The starting design was a helical minibinder of 79 residues, and its target was a fibronectin type-III domain-containing protein from Paenibacillaceae, possibly just one domain of that protein.

Target sequence: MIGPCGDGPGSGGGDTVAPSAPSGLVSTAATSSSISLSWGASTDNVGVTGYIVYYGASSVNVTGTTAAISGLSPNTSYTFTVKARDAAGNLSAASNALQVSTTEGTAGPTSWVTQKSYVAGDTVTYAGKTYLCLQPHTSLTGWEPPNVPALWRLQ

Starting binder sequence: SFDRLRRAVRRVARGGSRRAQELLEEFLRHMDNLERNMERYVRRYRRAGGPREAREIMRMHMYVARLQADYYIREIRRA

Co-folded model of the target and the binder:
Amino acid sequence: MIGPCGDGPGSGGGDTVAPSAPSGLVSTAATSSSISLSWGASTDNVGVTGYIVYYGASSVNVTGTTAAISGLSPNTSYTFTVKARDAAGNLSAASNALQVSTTEGTAGPTSWVTQKSYVAGDTVTYAGKTYLCLQPHTSLTGWEPPNVPALWRLQ
Amino acid sequence: SFDRLRRAVRRVARGGSRRAQELLEEFLRHMDNLERNMERYVRRYRRAGGPREAREIMRMHMYVARLQADYYIREIRRA
């Protein structure tokens, strides 16, 4: 029997219950310019519509439980947290904080060292100057860049 | 041998410009340093009972010596 609805109990205002915090935030990959993340899904009484990934003063919105954060500096430590968002705009508490570093990018020149393998295109510093490797080789003591111009071009 | 490489570069520099003679002197200085360095390494490995390592060090130094000779021949011819 469909009766008239006199007064509905308890369903007045919008949803005020925040989603559960995302769990298990981990890094799944890192490059010199990006970090990939994964976390456990949040739950909510009206459904989770997305997540916000925070790092420093920046944030990105995603709809799934993974994210690829790009445009990062090489060899740099970042701390990430994630919050879930529901359709009412409520935000969860933050996930665990995850500290992870990007890998070394194309590094600027490091000091020349002996007994190190170099490939053509590598750069080094020696005695305040920068040198470009011209031929693949493994360095030896006595093969400092000024002594072997066939191997090292002064820049 | 290092002496054969020295003779080859001297031959190319013979009668050359002042710059060619400066390049020859620079080459000969680098070759002397390279040869002394090779001899020091070879002596070290022979004392340690490593005749294969000593041969490898000689091969590596000869390879660099040939690259140096080729580099300076090109530079002397441009001079």

Every structure and binding outcome here came from prediction, and none from measurement.

The binder laid its second and third helices against a loop-rich stretch of the target, from Gln135 to Leu151. Its Leu34, Met60, His61 and Val64 gathered around target Trp143, while Tyr41, Ile57 and Met60 met target Leu140. Further along, binder His30, Tyr71 and Tyr72 rested on target Pro149, and Leu67 on target Gln135. Binder His30, Asn37, Tyr41 and Gln68 made hydrogen bonds to the target's backbone. Each variant was compared with the best design up to that point, which we will call the reference.

With Gln68→Leu applied, predicted binding to the target was reduced. In the third helix, the glutamine had hydrogen-bonded to the backbone of target Asn147 and Ala150 and leaned against Val148 and Ala150. Leucine still made contact, with Pro149 and Ala150, but a hydrocarbon side chain cannot form hydrogen bonds, and it probably left those backbone groups without a partner.

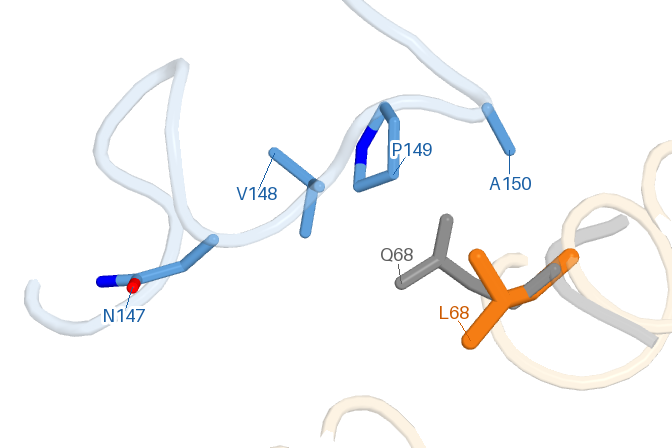
Gln68→Leu is shown beside target Asn147, Val148, Pro149 and Ala150, with the old side chain in gray, the new one in orange and the target's residues in blue. Dashes in these pictures mark polar contacts in a single prediction; the text follows the consensus of the predictions, so the two can differ.

Had the binder taken on Tyr72→Leu, the expected result would have been a large loss of binding. The tyrosine, a helical turn beyond Gln68, had lain against target Pro149, whereas leucine found no lasting contact. Binder Gln68 also lost its hydrogen bond to target Ala150, although Asn37 gained a contact with target Gly142. Aromatic faces pair well with proline rings, and leucine seemed unable to stand in.

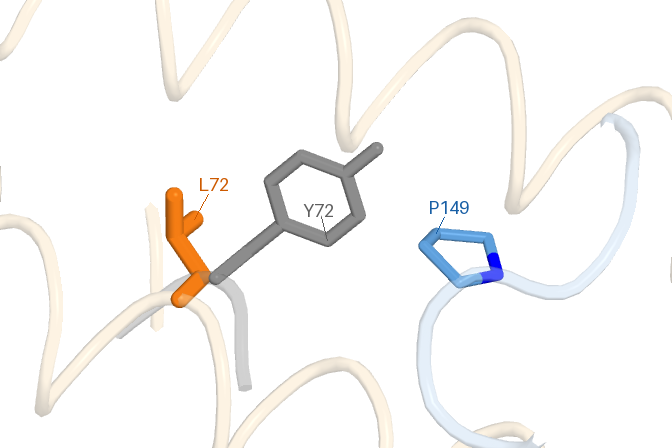
Tyr72→Leu is shown with target Pro149.

In terms of predicted binding, Gln68→Val made the binder far inferior to the reference. This variant could not be placed on the target with confidence, so its contacts could not be read. Valine lacks both the reach and the amide that glutamine used to bond to the target's backbone, and it is poorly suited to helices; any of these might have contributed.

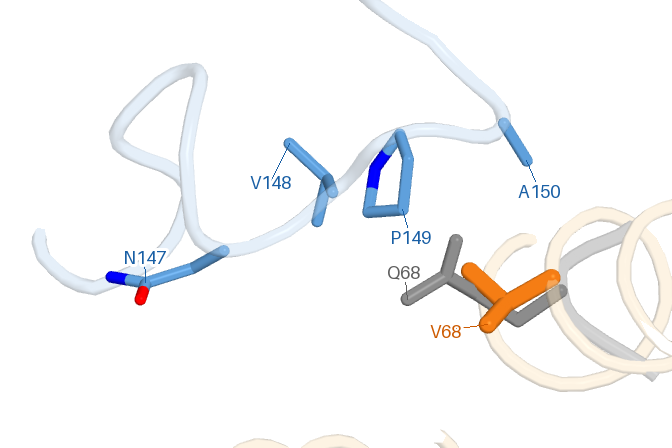
The Gln68→Val variant is laid onto the earlier design's pose, with target Asn147, Val148, Pro149 and Ala150.

With Glu53→Ala in place, modelled binding was enhanced. Neither side chain at this third-helix position kept in contact with the target, and binder His61 actually lost a hydrogen bond to target Trp143, so the contacts did not explain the gain. Alanine's liking for helices was one possibility. The substitution was carried forward into the new reference.

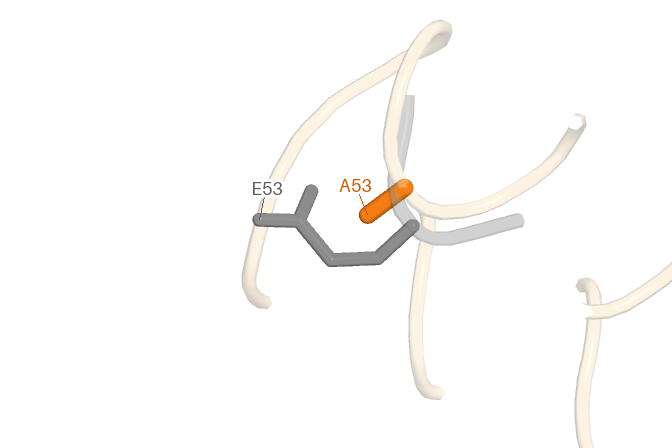
Glu53→Ala is shown with no target residue near enough to be drawn.

Adopting Met60→Arg brought a predicted improvement in binding. In the third helix, methionine had nestled against target Leu140 and Trp143. Arginine kept the Leu140 contact, gave up Trp143 and formed a hydrogen bond to the backbone of target Thr138, while binder Tyr41 stopped packing against target Thr141. Arginine seemed to suit the spot because its carbon stem could cover a leucine while its tip reached a polar group. It joined Ala53 in the reference.

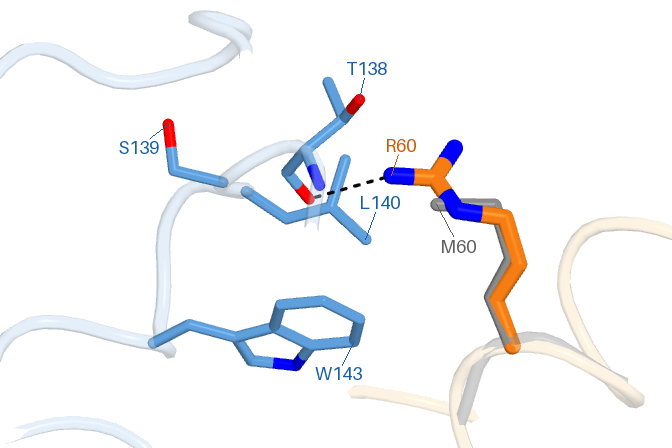
Met60→Arg is shown with target Thr138, Ser139, Leu140 and Trp143.

As for His61→Phe, it left the binder on par with the reference in computed binding. Phenylalanine preserved histidine's contact with target Trp143 and added Leu140. Along the second helix, binder His30 and Asn33 gained hydrogen bonds to the backbone of target Pro146 and Gly142, respectively, but Leu34 left Trp143, and Asn37 traded its bond to target Thr141 for simple contact. One flat ring apparently served as well as another, and the reference kept His61.

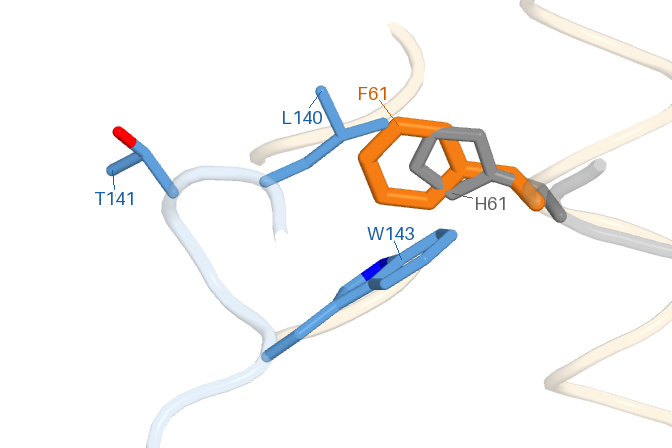
His61→Phe is shown with target Leu140, Thr141 and Trp143.

With His30→Asn applied, binding was expected to be maintained. In the reference, this second-helix histidine sat against target Asn147 and Pro149. Asparagine dropped those contacts and hydrogen-bonded to the Asn147 backbone instead. The exchange looked roughly even, and His30 stayed.

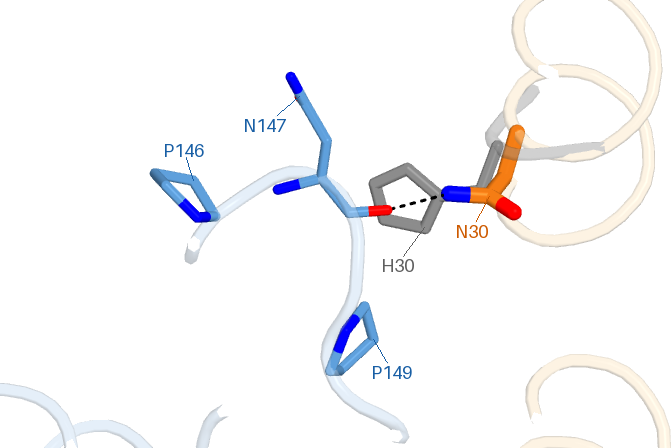
His30→Asn is shown with target Pro146, Asn147 and Pro149.

Had Leu34→Arg been adopted, the predicted result would have been a loss of binding. From the second helix, leucine had pressed against target Trp143, but arginine only grazed Asn147 and Val148. Binder His30 slipped off target Pro149, though Tyr41 regained its packing on target Thr141. A long, charged side chain was probably a poor replacement for a compact hydrophobic one beside the tryptophan.

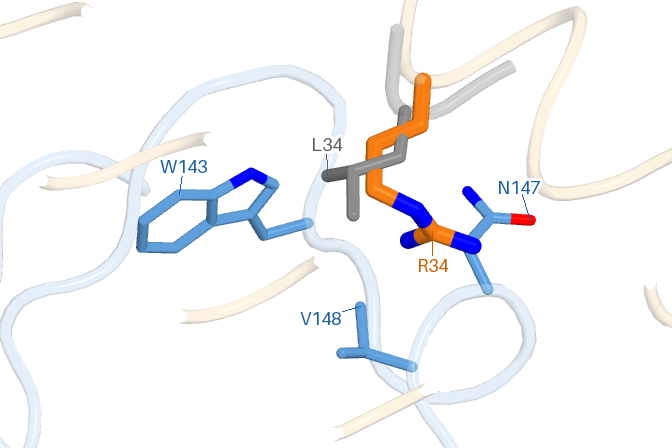
Leu34→Arg is shown with target Trp143, Asn147 and Val148.

Judged by modelled binding, Tyr63→Arg made the binder superior to the reference. The tyrosine, in the third helix, had only brushed target Gln135. Arginine formed a hydrogen bond to the backbone of target Pro136, whose carbonyl oxygen is a natural acceptor for it. As at position 60, a long, flexible donor seemed to make good use of exposed backbone. The reference now carried Ala53, Arg60 and Arg63.

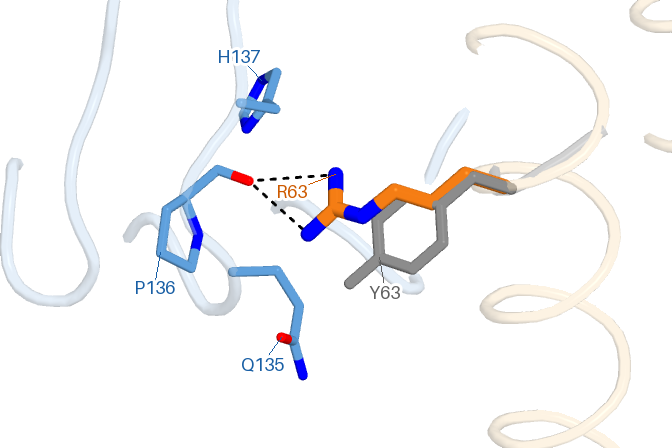
Tyr63→Arg is shown with target Gln135, Pro136 and His137.

With Tyr72→Trp in place, predicted binding held about steady. Tryptophan lay against target Pro149 as tyrosine had, while binder His30 exchanged its own Pro149 contact for a hydrogen bond to the backbone of target Pro146. This suggested that an aromatic face was what counted, and that a larger one added little. Tyr72 was retained.

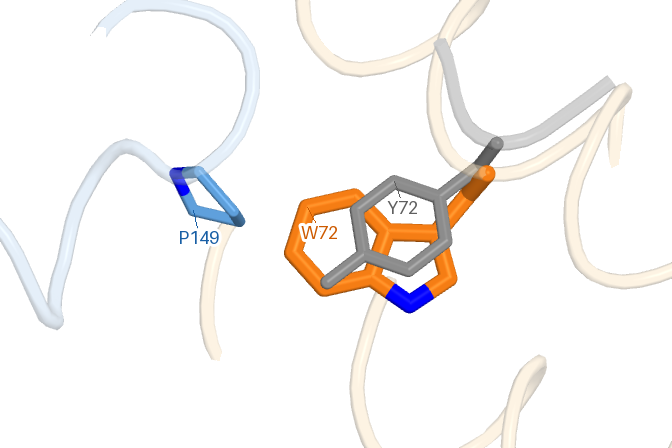
Tyr72→Trp is shown with target Pro149.

Taking on His61→Leu led to a computed loss of binding. Like phenylalanine before it, leucine kept the contact with target Trp143 and added Leu140. Binder Tyr41 gained a hydrogen bond to target Thr141, but Asn37 lost its bond to that residue's backbone, His30 left target Pro149, and Arg60 left Leu140. Since phenylalanine had been tolerated, a flat ring may have fitted here better than a branched chain, with hydrophobicity alone not enough.

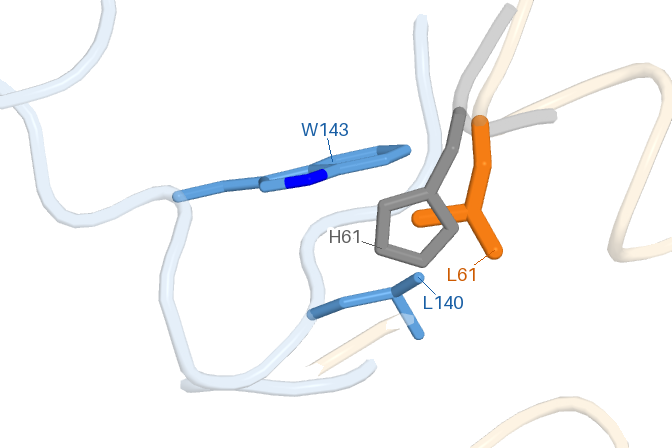
His61→Leu is shown with target Leu140 and Trp143.

In terms of expected binding, Tyr72→Leu, tried again on the updated reference, made the binder inferior. Once more leucine failed to hold tyrosine's contact with target Pro149. Binder Gln68 picked up that proline but lost its hydrogen bond to target Asn147, and Tyr71 came away from both Pro149 and Ala150. The ring at position 72 thus appeared to steady its neighbours as well.

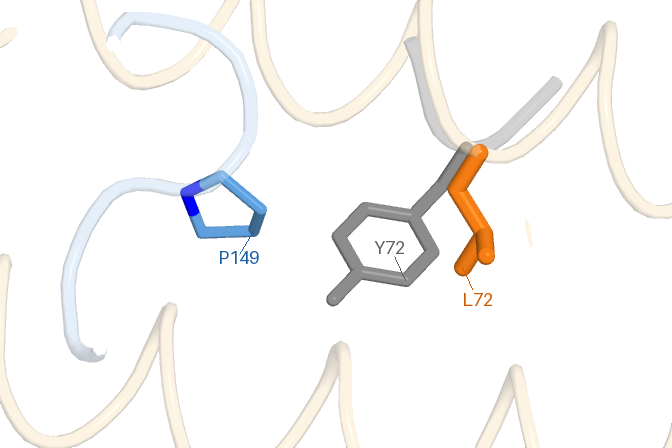
Tyr72→Leu, made on the updated reference, is shown with target Pro149.

With Leu67→Val applied, modelled binding was reduced. Valine still touched target Gln135, as leucine had, but the adjacent binder Gln68 lost its hydrogen bond to the backbone of target Asn147. A shorter side chain, branched close to the main chain, may have shifted how the third helix sat.

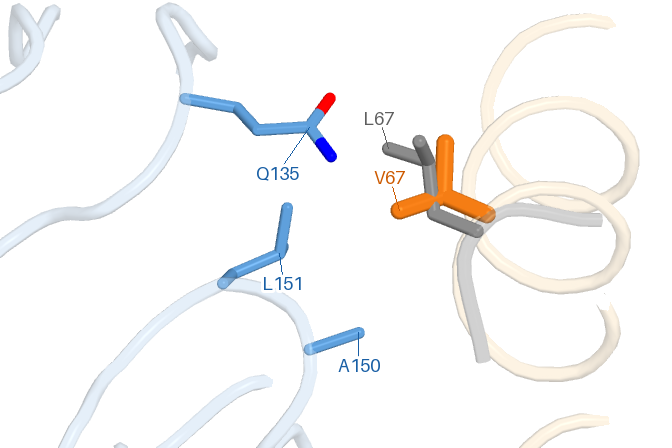
Leu67→Val is shown with target Gln135, Ala150 and Leu151.

Had the binder taken on Arg40→Gly, the predicted result would have been essentially no change in binding. Neither residue at this second-helix position had a persistent contact with the target, which probably explained the tolerance, even though glycine tends to loosen helices. The reference kept Arg40.

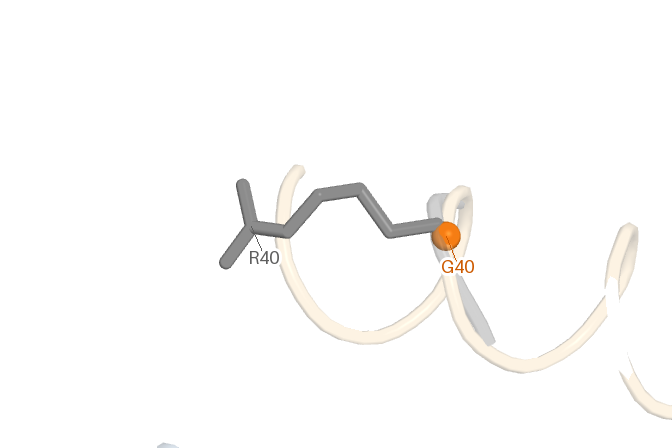
Arg40→Gly is shown with no target residue close enough to appear.

In computed binding, Tyr72→Ser put the binder below the reference. Serine did not maintain the contact with target Pro149, and binder Gln68 again lost its hydrogen bond to target Asn147. Serine retained a hydroxyl group but no ring, which supported the idea that tyrosine's aromatic face was the useful part.

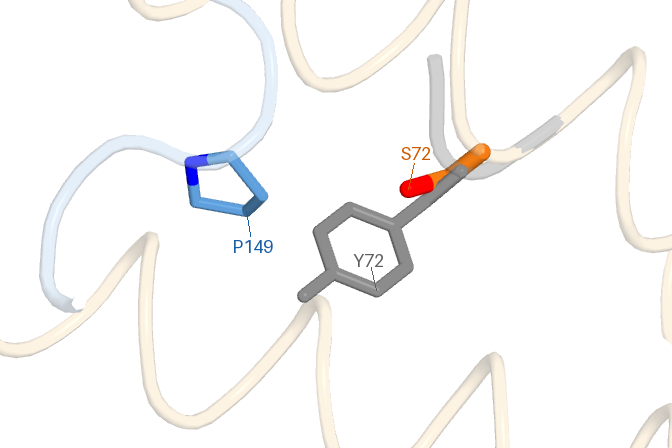
Tyr72→Ser is shown with target Pro149.

With Leu34→Lys in place, binding was predicted to weaken. Lysine abandoned leucine's contact with target Trp143 and hydrogen-bonded to the backbone of Asn147. Binder Gln68 gained a contact with target Pro149, but His30 lost its own, and Leu67 left target Gln135. Both lysine and arginine had now given up the tryptophan, and even a new hydrogen bond did not appear to repay that.

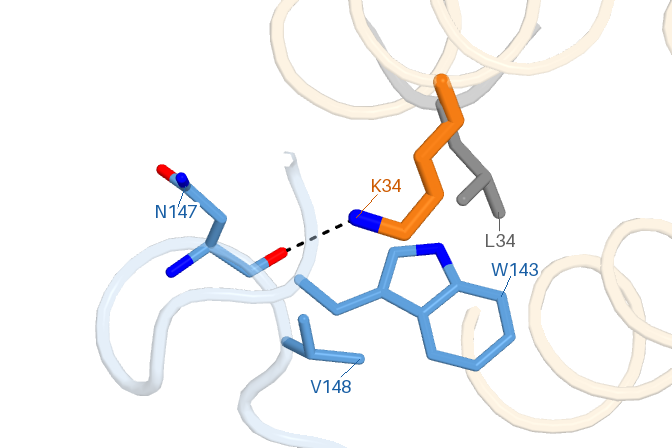
Leu34→Lys is shown with target Trp143, Asn147 and Val148.

The best design overall therefore carried Glu53→Ala, Met60→Arg and Tyr63→Arg. It was predicted to bind far better than the starting design, and its interface was modelled with confidence.

Final binder sequence: SFDRLRRAVRRVARGGSRRAQELLEEFLRHMDNLERNMERYVRRYRRAGGPRAAREIMRRHMRVARLQADYYIREIRRA

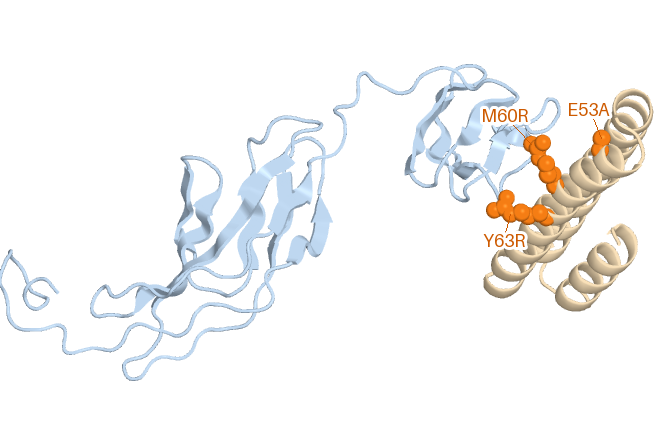
The whole final complex is shown with the target in pale blue, the binder in pale orange and the side chains that differ from the start as orange spheres.

So what did this target want from a binder? The predictions favored close packing around its Trp143, with leucine at binder position 34 and a flat ring, histidine or phenylalanine, at 61. They favored an aromatic face at 72, tyrosine or tryptophan, against target Pro149, and leucine over valine at 67. They also favored side chains able to hydrogen-bond to the target's backbone: glutamine at 68 for Asn147 and Ala150, arginine at 60 for Thr138, and arginine at 63 for Pro136. Binder Asn37, Tyr41, Ile57, Val64 and Tyr71 completed the interface, although none was varied. Position 30 accepted histidine or asparagine, and away from the contact surface, 40 tolerated glycine and 53 did better with alanine. What the predictions argued against was replacing Gln68 with an aliphatic side chain, giving up the ring at 61 or 72, or putting a long, positively charged residue in place of Leu34.